The target is an SMI1/KNR4 family protein from Actinomycetes, and the chain modelled here may be only one domain of it. The binder is a nanobody of 118 residues, numbered straight along its chain rather than by an antibody scheme. Every structure and every verdict on binding below was computed; nothing was measured at the bench.

Target sequence: MEEGARSGAEAARRLARTGRAEMLPGLSDAEFDRIEEEFGFAFSDDHRVFLAAGLPVGRPDPHGRPSPWPNWRGPDRDDLRWRLERPVDGVLFDVEHNSFWRREWGPRPAAPAEAVTAARAELATVPQMVPVYAHRYLPAGRGTHGHPVLSIQQTDVIYYGADLPDYVDREFNAAAAPRGWGEEDGEEAEATVPFWRDL

Starting nanobody: QVQLVESGGGLVQPGGSLRLSCAASGFTFSEYEMNWYRQVPGQGLEWVTSIFDGGFAEYADSVKGRFTVSRDNPKSTVSLQMNSLKPEDTGVYYCMAERLGDPDVEHWGQGTQVTVSS

In the starting model, the nanobody met the target with all three CDR loops and part of its framework. On one side sat the target's Arg65, in a loop. The binder's Glu33 (CDR1) and Glu98 (CDR3) both formed salt bridges with it, while Asn35 (CDR1) and the framework residue Tyr37 hydrogen-bonded to it. Framework residues Leu45 and Trp47 lay against the neighbouring His63, with Trp47 also touching Arg65 and Pro66.

CDR2 covered another part of the site. Phe52 rested on the target's Arg86, His135 and Gln153, and Phe56 on Phe93 and Gln154. Glu58 paired with Arg86 and lay against Trp82. The backbones of Gly54, Gly55 and Phe56 hydrogen-bonded to the target. Asp53, however, sat close to the target's Asp156, another negative charge. In CDR3, the backbone of Gly101 hydrogen-bonded to Tyr160 and Trp181, while its neighbour Leu100 made only slight contact with the target. This design was the first template.

### Trial 1: Phe52→Leu

This mutation, in CDR2, left predicted affinity about where it was, and the template was kept. Phe52 had touched the target's Arg86, His135 and Gln153; Leu52 kept only Gln153. Elsewhere, the binder's Phe56 gained a contact with Asp89. Leucine is smaller than phenylalanine and not aromatic, which may explain the narrower contact, but the model gave no sign that this mattered much to binding.

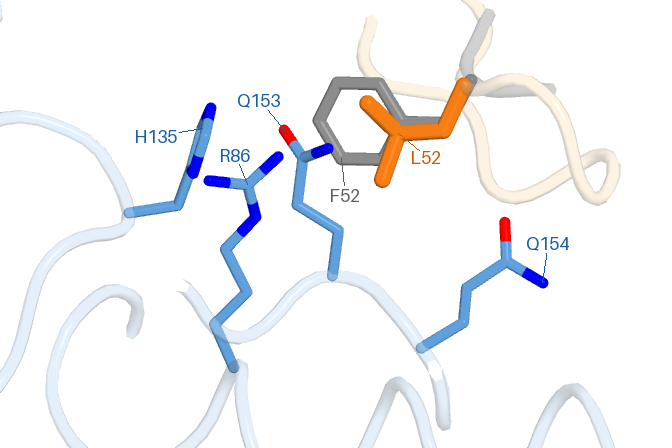
Close-up of Phe52→Leu, with the old side chain in gray, the new one in orange, and the target's Arg86, His135, Gln153 and Gln154 in blue. Here and below, any dashes link polar atoms that lie close in one sampled model; the discussion ignores those that don't recur across predictions.

### Trial 2: Leu100→Ala

Position 100 lies in CDR3. The mutant was predicted to bind about as well as the template, which therefore stayed in place. Leu100 had only grazed the target's Gln153 and Tyr160, and Ala100 did the same. Phe56 again picked up a contact with Asp89. The likely reading is that the leucine side chain had been contributing little, so trimming it cost little.

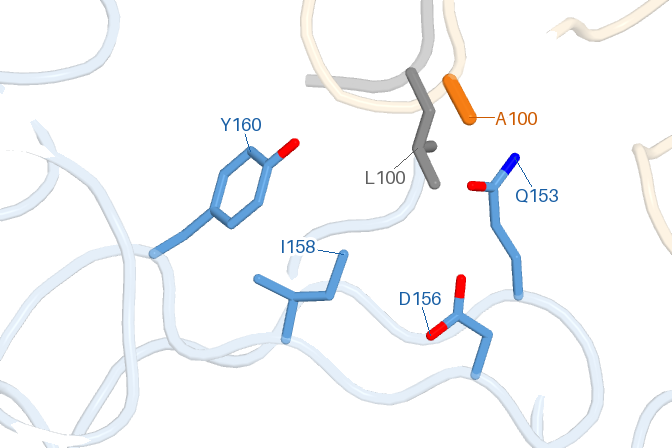
Close-up of Leu100→Ala, with the target's Gln153, Asp156, Ile158 and Tyr160.

### Trial 3: Phe56→Leu

Here a CDR2 aromatic gave way to a smaller, aliphatic side chain. Predicted binding was essentially unchanged, and the template was not replaced. Both versions lay against the target's Phe93 and Gln154, and in both the backbone of residue 56 hydrogen-bonded to Gln154. Leucine is still hydrophobic, which probably suits a place beside Phe93.

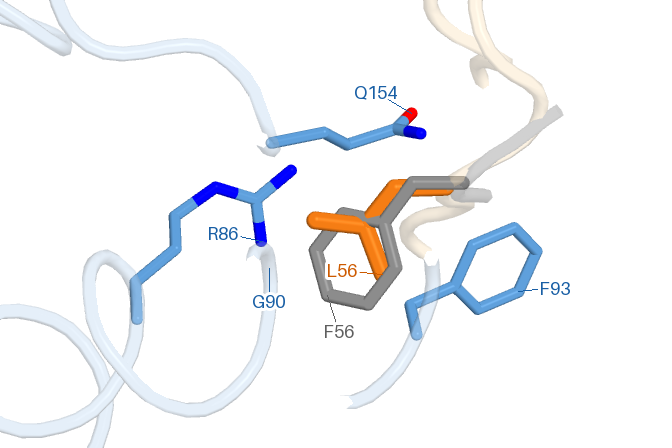
Close-up of Phe56→Leu, with the target's Arg86, Gly90, Phe93 and Gln154.

### Trial 4: Phe56→Gln

At the same position, glutamine was predicted to diminish binding, and the template stood. The backbone hydrogen bond to the target's Gln154 survived, as did side-chain contact with that residue, but the contact with Phe93 was gone. A polar side chain is a weaker partner for an aromatic ring than phenylalanine or leucine, which may account for the loss.

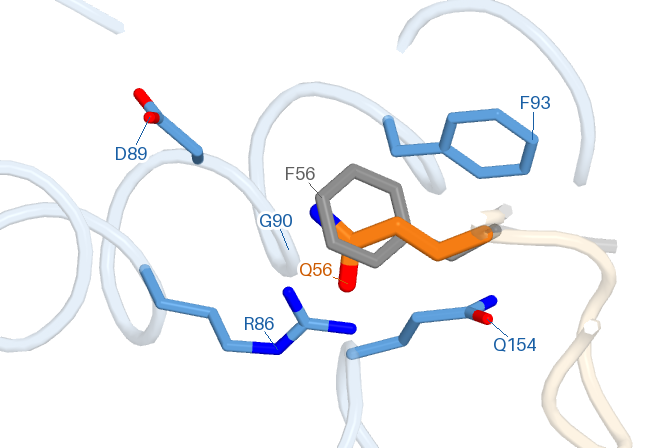
Close-up of Phe56→Gln in the starting design, with the target's Arg86, Asp89, Gly90, Phe93 and Gln154.

### Trial 5: Phe56→Glu

With glutamate at position 56, the mutant was predicted to bind far more weakly than the template, which was retained. The model did not place this mutant reliably against the target, so no new contacts can be read from it. What can be said is that the template's Phe56 sat on Phe93 and Gln154, in a neighbourhood that also holds the target's acidic Asp89. A negative charge is likely to be unwelcome there, both beside a hydrophobic ring and near another acid.

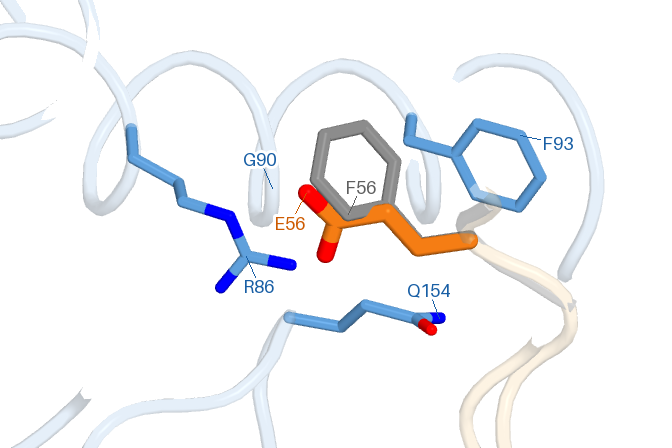
Close-up of Phe56→Glu, the mutant laid onto the earlier design's pose, with the target's Arg86, Gly90, Phe93 and Gln154.

### Trial 6: Leu100→Phe

This mutation enlarged the CDR3 side chain at position 100. It made no real difference to predicted affinity, and the template was unchanged. Phe100 did make fuller contact than Leu100 had, lying against the target's His135 and Gln153, and Phe56 gained Asp89. The contacts alone do not explain why this extra surface brought no predicted benefit.

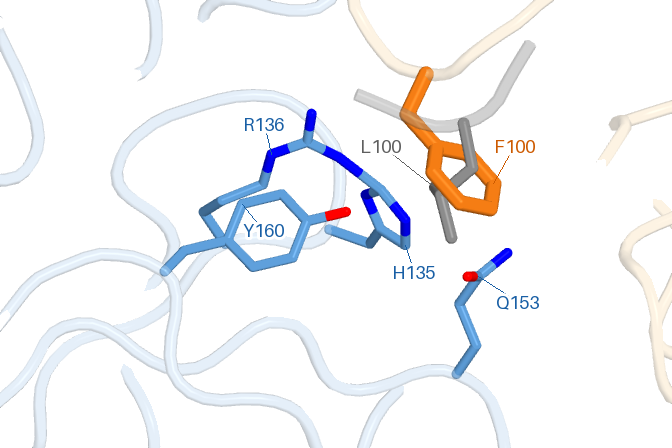
Close-up of Leu100→Phe, the old binder laid onto the new pose, with the target's His135, Arg136, Gln153 and Tyr160.

### Trial 7: Gly101→Pro

One residue along in CDR3, proline in place of glycine left the modelled interface about as good as before, and the template was kept. The backbone of Gly101 had hydrogen-bonded to the target's Tyr160 and Trp181. Pro101 kept the bond to Tyr160, lost the one to Trp181, and placed its ring against both residues. The added hydrophobic contact may have offset the lost hydrogen bond.

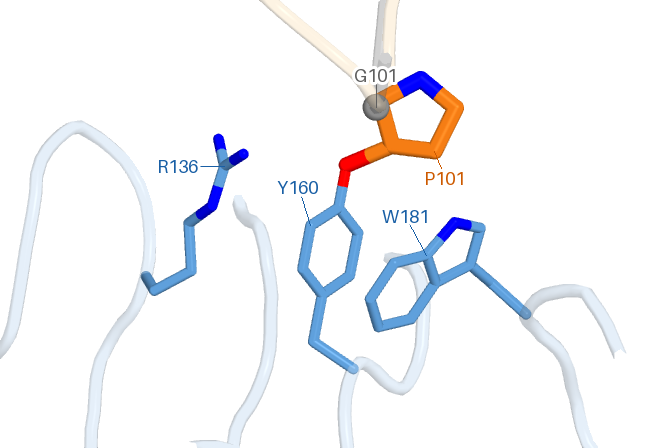
Close-up of Gly101→Pro, with the target's Arg136, Tyr160 and Trp181.

### Trial 8: Leu100→Arg

Arginine at position 100 was predicted to boost binding by a wide margin, and this mutant became the new template. Where Leu100 had only brushed Gln153 and Tyr160, the side chain of Arg100 formed a salt bridge with the target's Asp156. It also hydrogen-bonded to the backbone of Ser151 and Asp156 and to the side chain of Ser151, and lay along Gln153 and Ile158. Phe56 gained contacts with Asp89 and Gly90, while Phe52 lost Arg86. The simplest inference is that a long, positively charged side chain could answer the negative charge of Asp156, which the smaller or uncharged residues tried here could not.

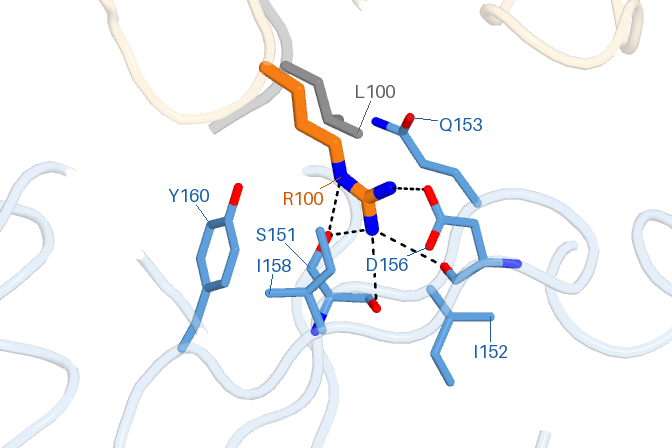
Close-up of Leu100→Arg, with the target's Ser151, Ile152, Gln153, Asp156, Ile158 and Tyr160.

### Trial 9: Asp53→His

This CDR2 mutation, made with Arg100 in place, was expected to enhance affinity further, and the mutant was carried forward as the template. Asp53 had sat near the target's Asp156 with the same negative charge. His53 instead lay against Asp156 and Gln153. Relief from that repulsion is the probable reason.

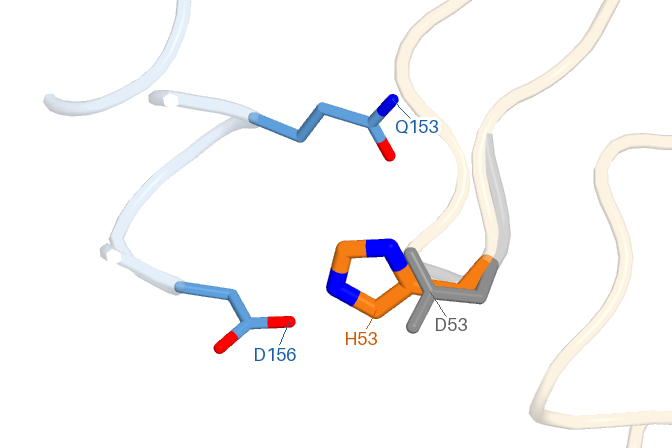
Close-up of Asp53→His, with the target's Gln153 and Asp156.

### Trial 10: Arg100→Gln

Glutamine was now put where the template had Arg100. The modelled interface deteriorated sharply, and the template was kept. Gln100 still hydrogen-bonded to Ser151 and touched Gln153 and Ile158, but the salt bridge with Asp156 and the hydrogen bonds to the target's backbone were gone. Farther away, Glu33, Asn35 and Ser50 of the binder all lost their polar contacts with Arg65. Glutamine is polar but carries no charge, so it could not replace the pairing with Asp156; that is likely to be a large part of the loss.

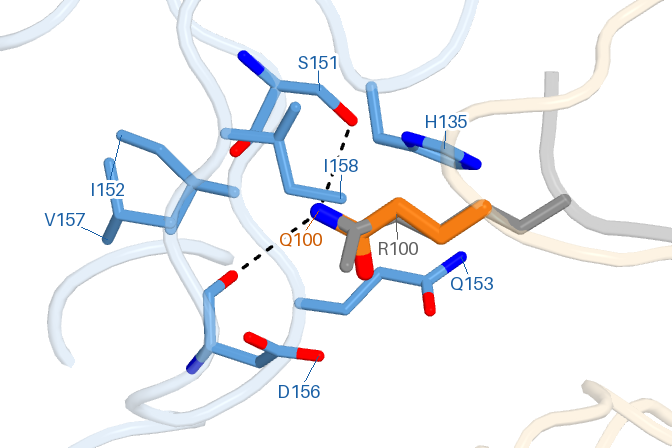
Close-up of Arg100→Gln, with the target's His135, Ser151, Ile152, Gln153, Asp156, Val157 and Ile158.

### Trial 11: Phe56→Gln

The same mutation as in Trial 4 was tried again, this time beside Arg100 and His53. Now it left predicted binding about level with the template, which was not replaced. Phe56 in this template touched Arg86, Asp89, Gly90, Phe93 and Gln154. Gln56 kept Arg86, Phe93 and Gln154, along with the backbone hydrogen bond to Gln154, and His53 lost its contact with Gln153. Unlike in the starting design, glutamine here stayed against Phe93, which may be why the change was better tolerated.

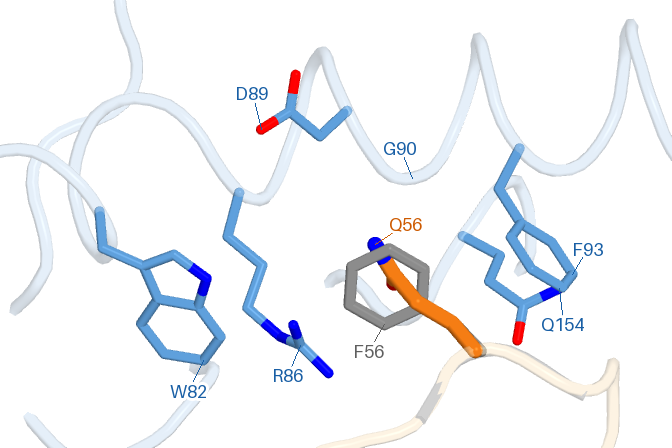
Close-up of Phe56→Gln in the later template, with the target's Trp82, Arg86, Asp89, Gly90, Phe93 and Gln154.

### Trial 12: Glu58→Ser

Glu58, in CDR2, had paired with the target's Arg86 and lain against Trp82. Replacing it with serine barely moved the prediction, and the template stayed as it was. Ser58 made only slight contact with either residue, though Phe52 regained Arg86. Serine is too short and uncharged to keep the salt bridge, so that bridge was probably not worth much in this setting.

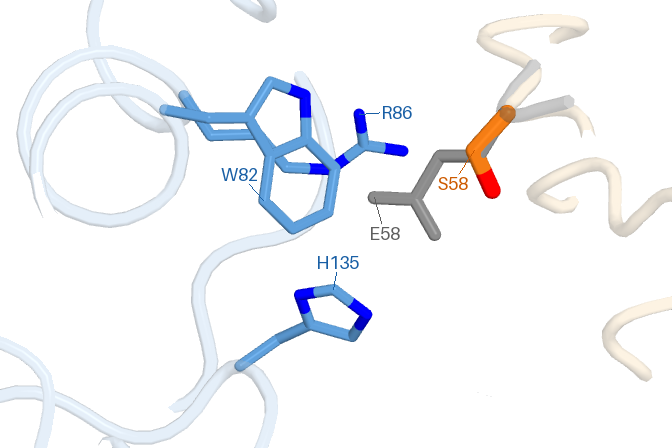
Close-up of Glu58→Ser, with the target's Trp82, Arg86 and His135.

### Trial 13: Ser50→Met + Gly55→Arg + Arg100→Lys

This triple mutant, with two changes in CDR2 and one in CDR3, was predicted to bind much more weakly, and the template was retained. Met50 lost the hydrogen bond that Ser50 had made to the target's Arg65. Arg55 lost the backbone hydrogen bond to Gln154. Lys100 only skimmed Arg136, Ile158 and Tyr160, with none of Arg100's hydrogen bonds or its salt bridge with Asp156. Glu33 also lost its salt bridge with Arg65, and Phe52 its contact with Gln154, while Asp104 gained a salt bridge with Arg20. Losing the contacts of Arg100 probably hurt, but with three mutations made together, the share of each cannot be told.

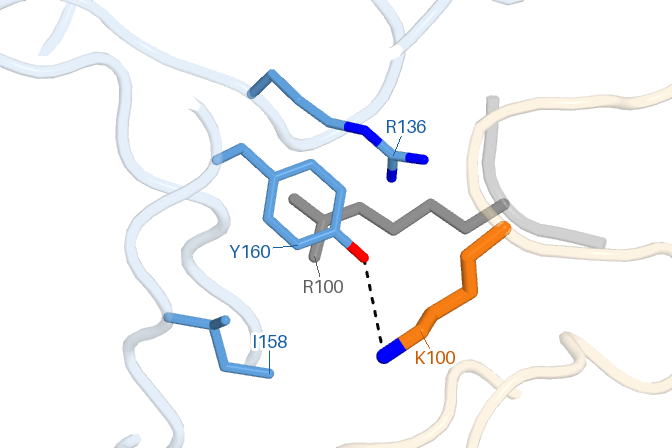
Close-up of Arg100→Lys from the triple mutant, the old binder laid onto the new pose, with the target's Arg136, Ile158 and Tyr160.

### Trial 14: Asn35→Arg + Gly54→Arg + Glu58→Phe

Made in CDR1 and CDR2, these three mutations together were predicted to make the nanobody bind more tightly, and the mutant became the template. The binder shifted on the target. Arg54 formed a salt bridge with the target's Asp94 and a hydrogen bond to Thr155, and its backbone kept the bond to Asn98. Phe58 gave up Glu58's salt bridge and lay against Arg86 and His135. Arg35 lost Asn35's hydrogen bond and ended near Arg65, a like charge. Glu33 lost its salt bridge with Arg65, Tyr37 moved from His63 onto Arg65, and His53 gained a hydrogen bond to Asp156. The new pairing of opposite charges at Arg54 is a plausible contributor, but the three mutations were not separated.

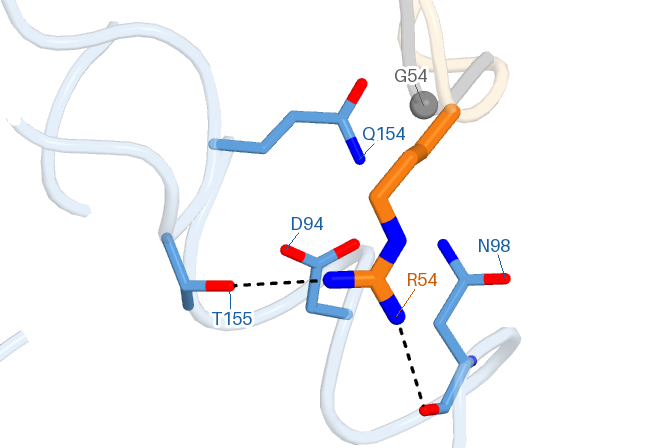
Close-up of Gly54→Arg from the triple mutant, with the target's Asp94, Asn98, Gln154 and Thr155.

### Trial 15: Glu33→Asp

In the shifted pose, the template's Glu33 (CDR1) hydrogen-bonded to the target's His135 and Gln153. Shortening it to aspartate was expected to reduce affinity, and the template was kept. Asp33 held on to Gln153 but lost His135. Around it, Arg54 exchanged its salt bridge with Asp94 for one with Asp156, and Phe58 moved from His135 to Trp82. Aspartate has the same charge on a shorter side chain, so reach is the likeliest difference.

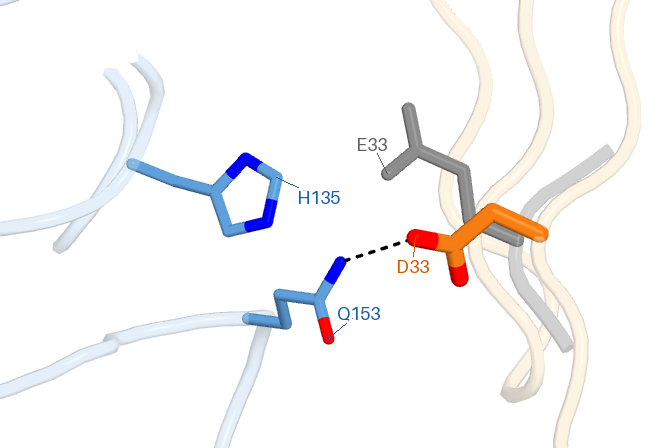
Close-up of Glu33→Asp, with the target's His135 and Gln153.

### The final design and what this target wants

The best design by prediction was the template from Trial 14, carrying Arg35, His53, Arg54, Phe58 and Arg100. It was predicted to bind far more tightly than the starting nanobody.

Final nanobody: QVQLVESGGGLVQPGGSLRLSCAASGFTFSEYEMRWYRQVPGQGLEWVTSIFHRGFAFYADSVKGRFTVSRDNPKSTVSLQMNSLKPEDTGVYYCMAERRGDPDVEHWGQGTQVTVSS

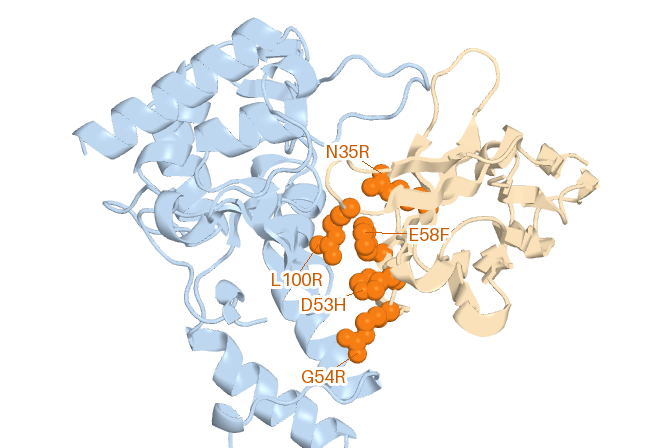
The whole final complex, with the target in pale blue, the binder in pale orange, and the side chains that differ from the start as orange spheres.

The predictions favor arginine at position 100 above all. Leucine, alanine and phenylalanine were interchangeable there in the starting design, whereas arginine reached the target's Asp156 and Ser151. Glutamine was far poorer than arginine, and lysine also appeared in a much weaker mutant, though alongside two other mutations.

Position 53 also faces Asp156, and there the predictions favor histidine over aspartate. Position 56 suits a hydrophobic side chain against Phe93: phenylalanine and leucine were equivalent, glutamine was tolerated only in the later template, and glutamate was strongly disfavored. At position 33, glutamate is preferred to the shorter aspartate, at least in the final pose.

Other positions are more forgiving or less certain. Phe52→Leu and Gly101→Pro each changed little in the starting design, and Glu58 could become serine at little predicted cost. Arg54, beside Asp94, looks useful, but its benefit was seen only together with Arg35 and Phe58, and Arg35 sits uneasily close to the target's Arg65.

The broad lesson is to match charge. The target's Asp156 and Asp94 call for positive or at least non-acidic partners, and new acids near them or near Asp89 are best avoided. Acidic binder residues belong by the target's basic ones: in the final model, Glu106 pairs with Arg65 and Asp104 with Arg136, though neither was tested by mutation.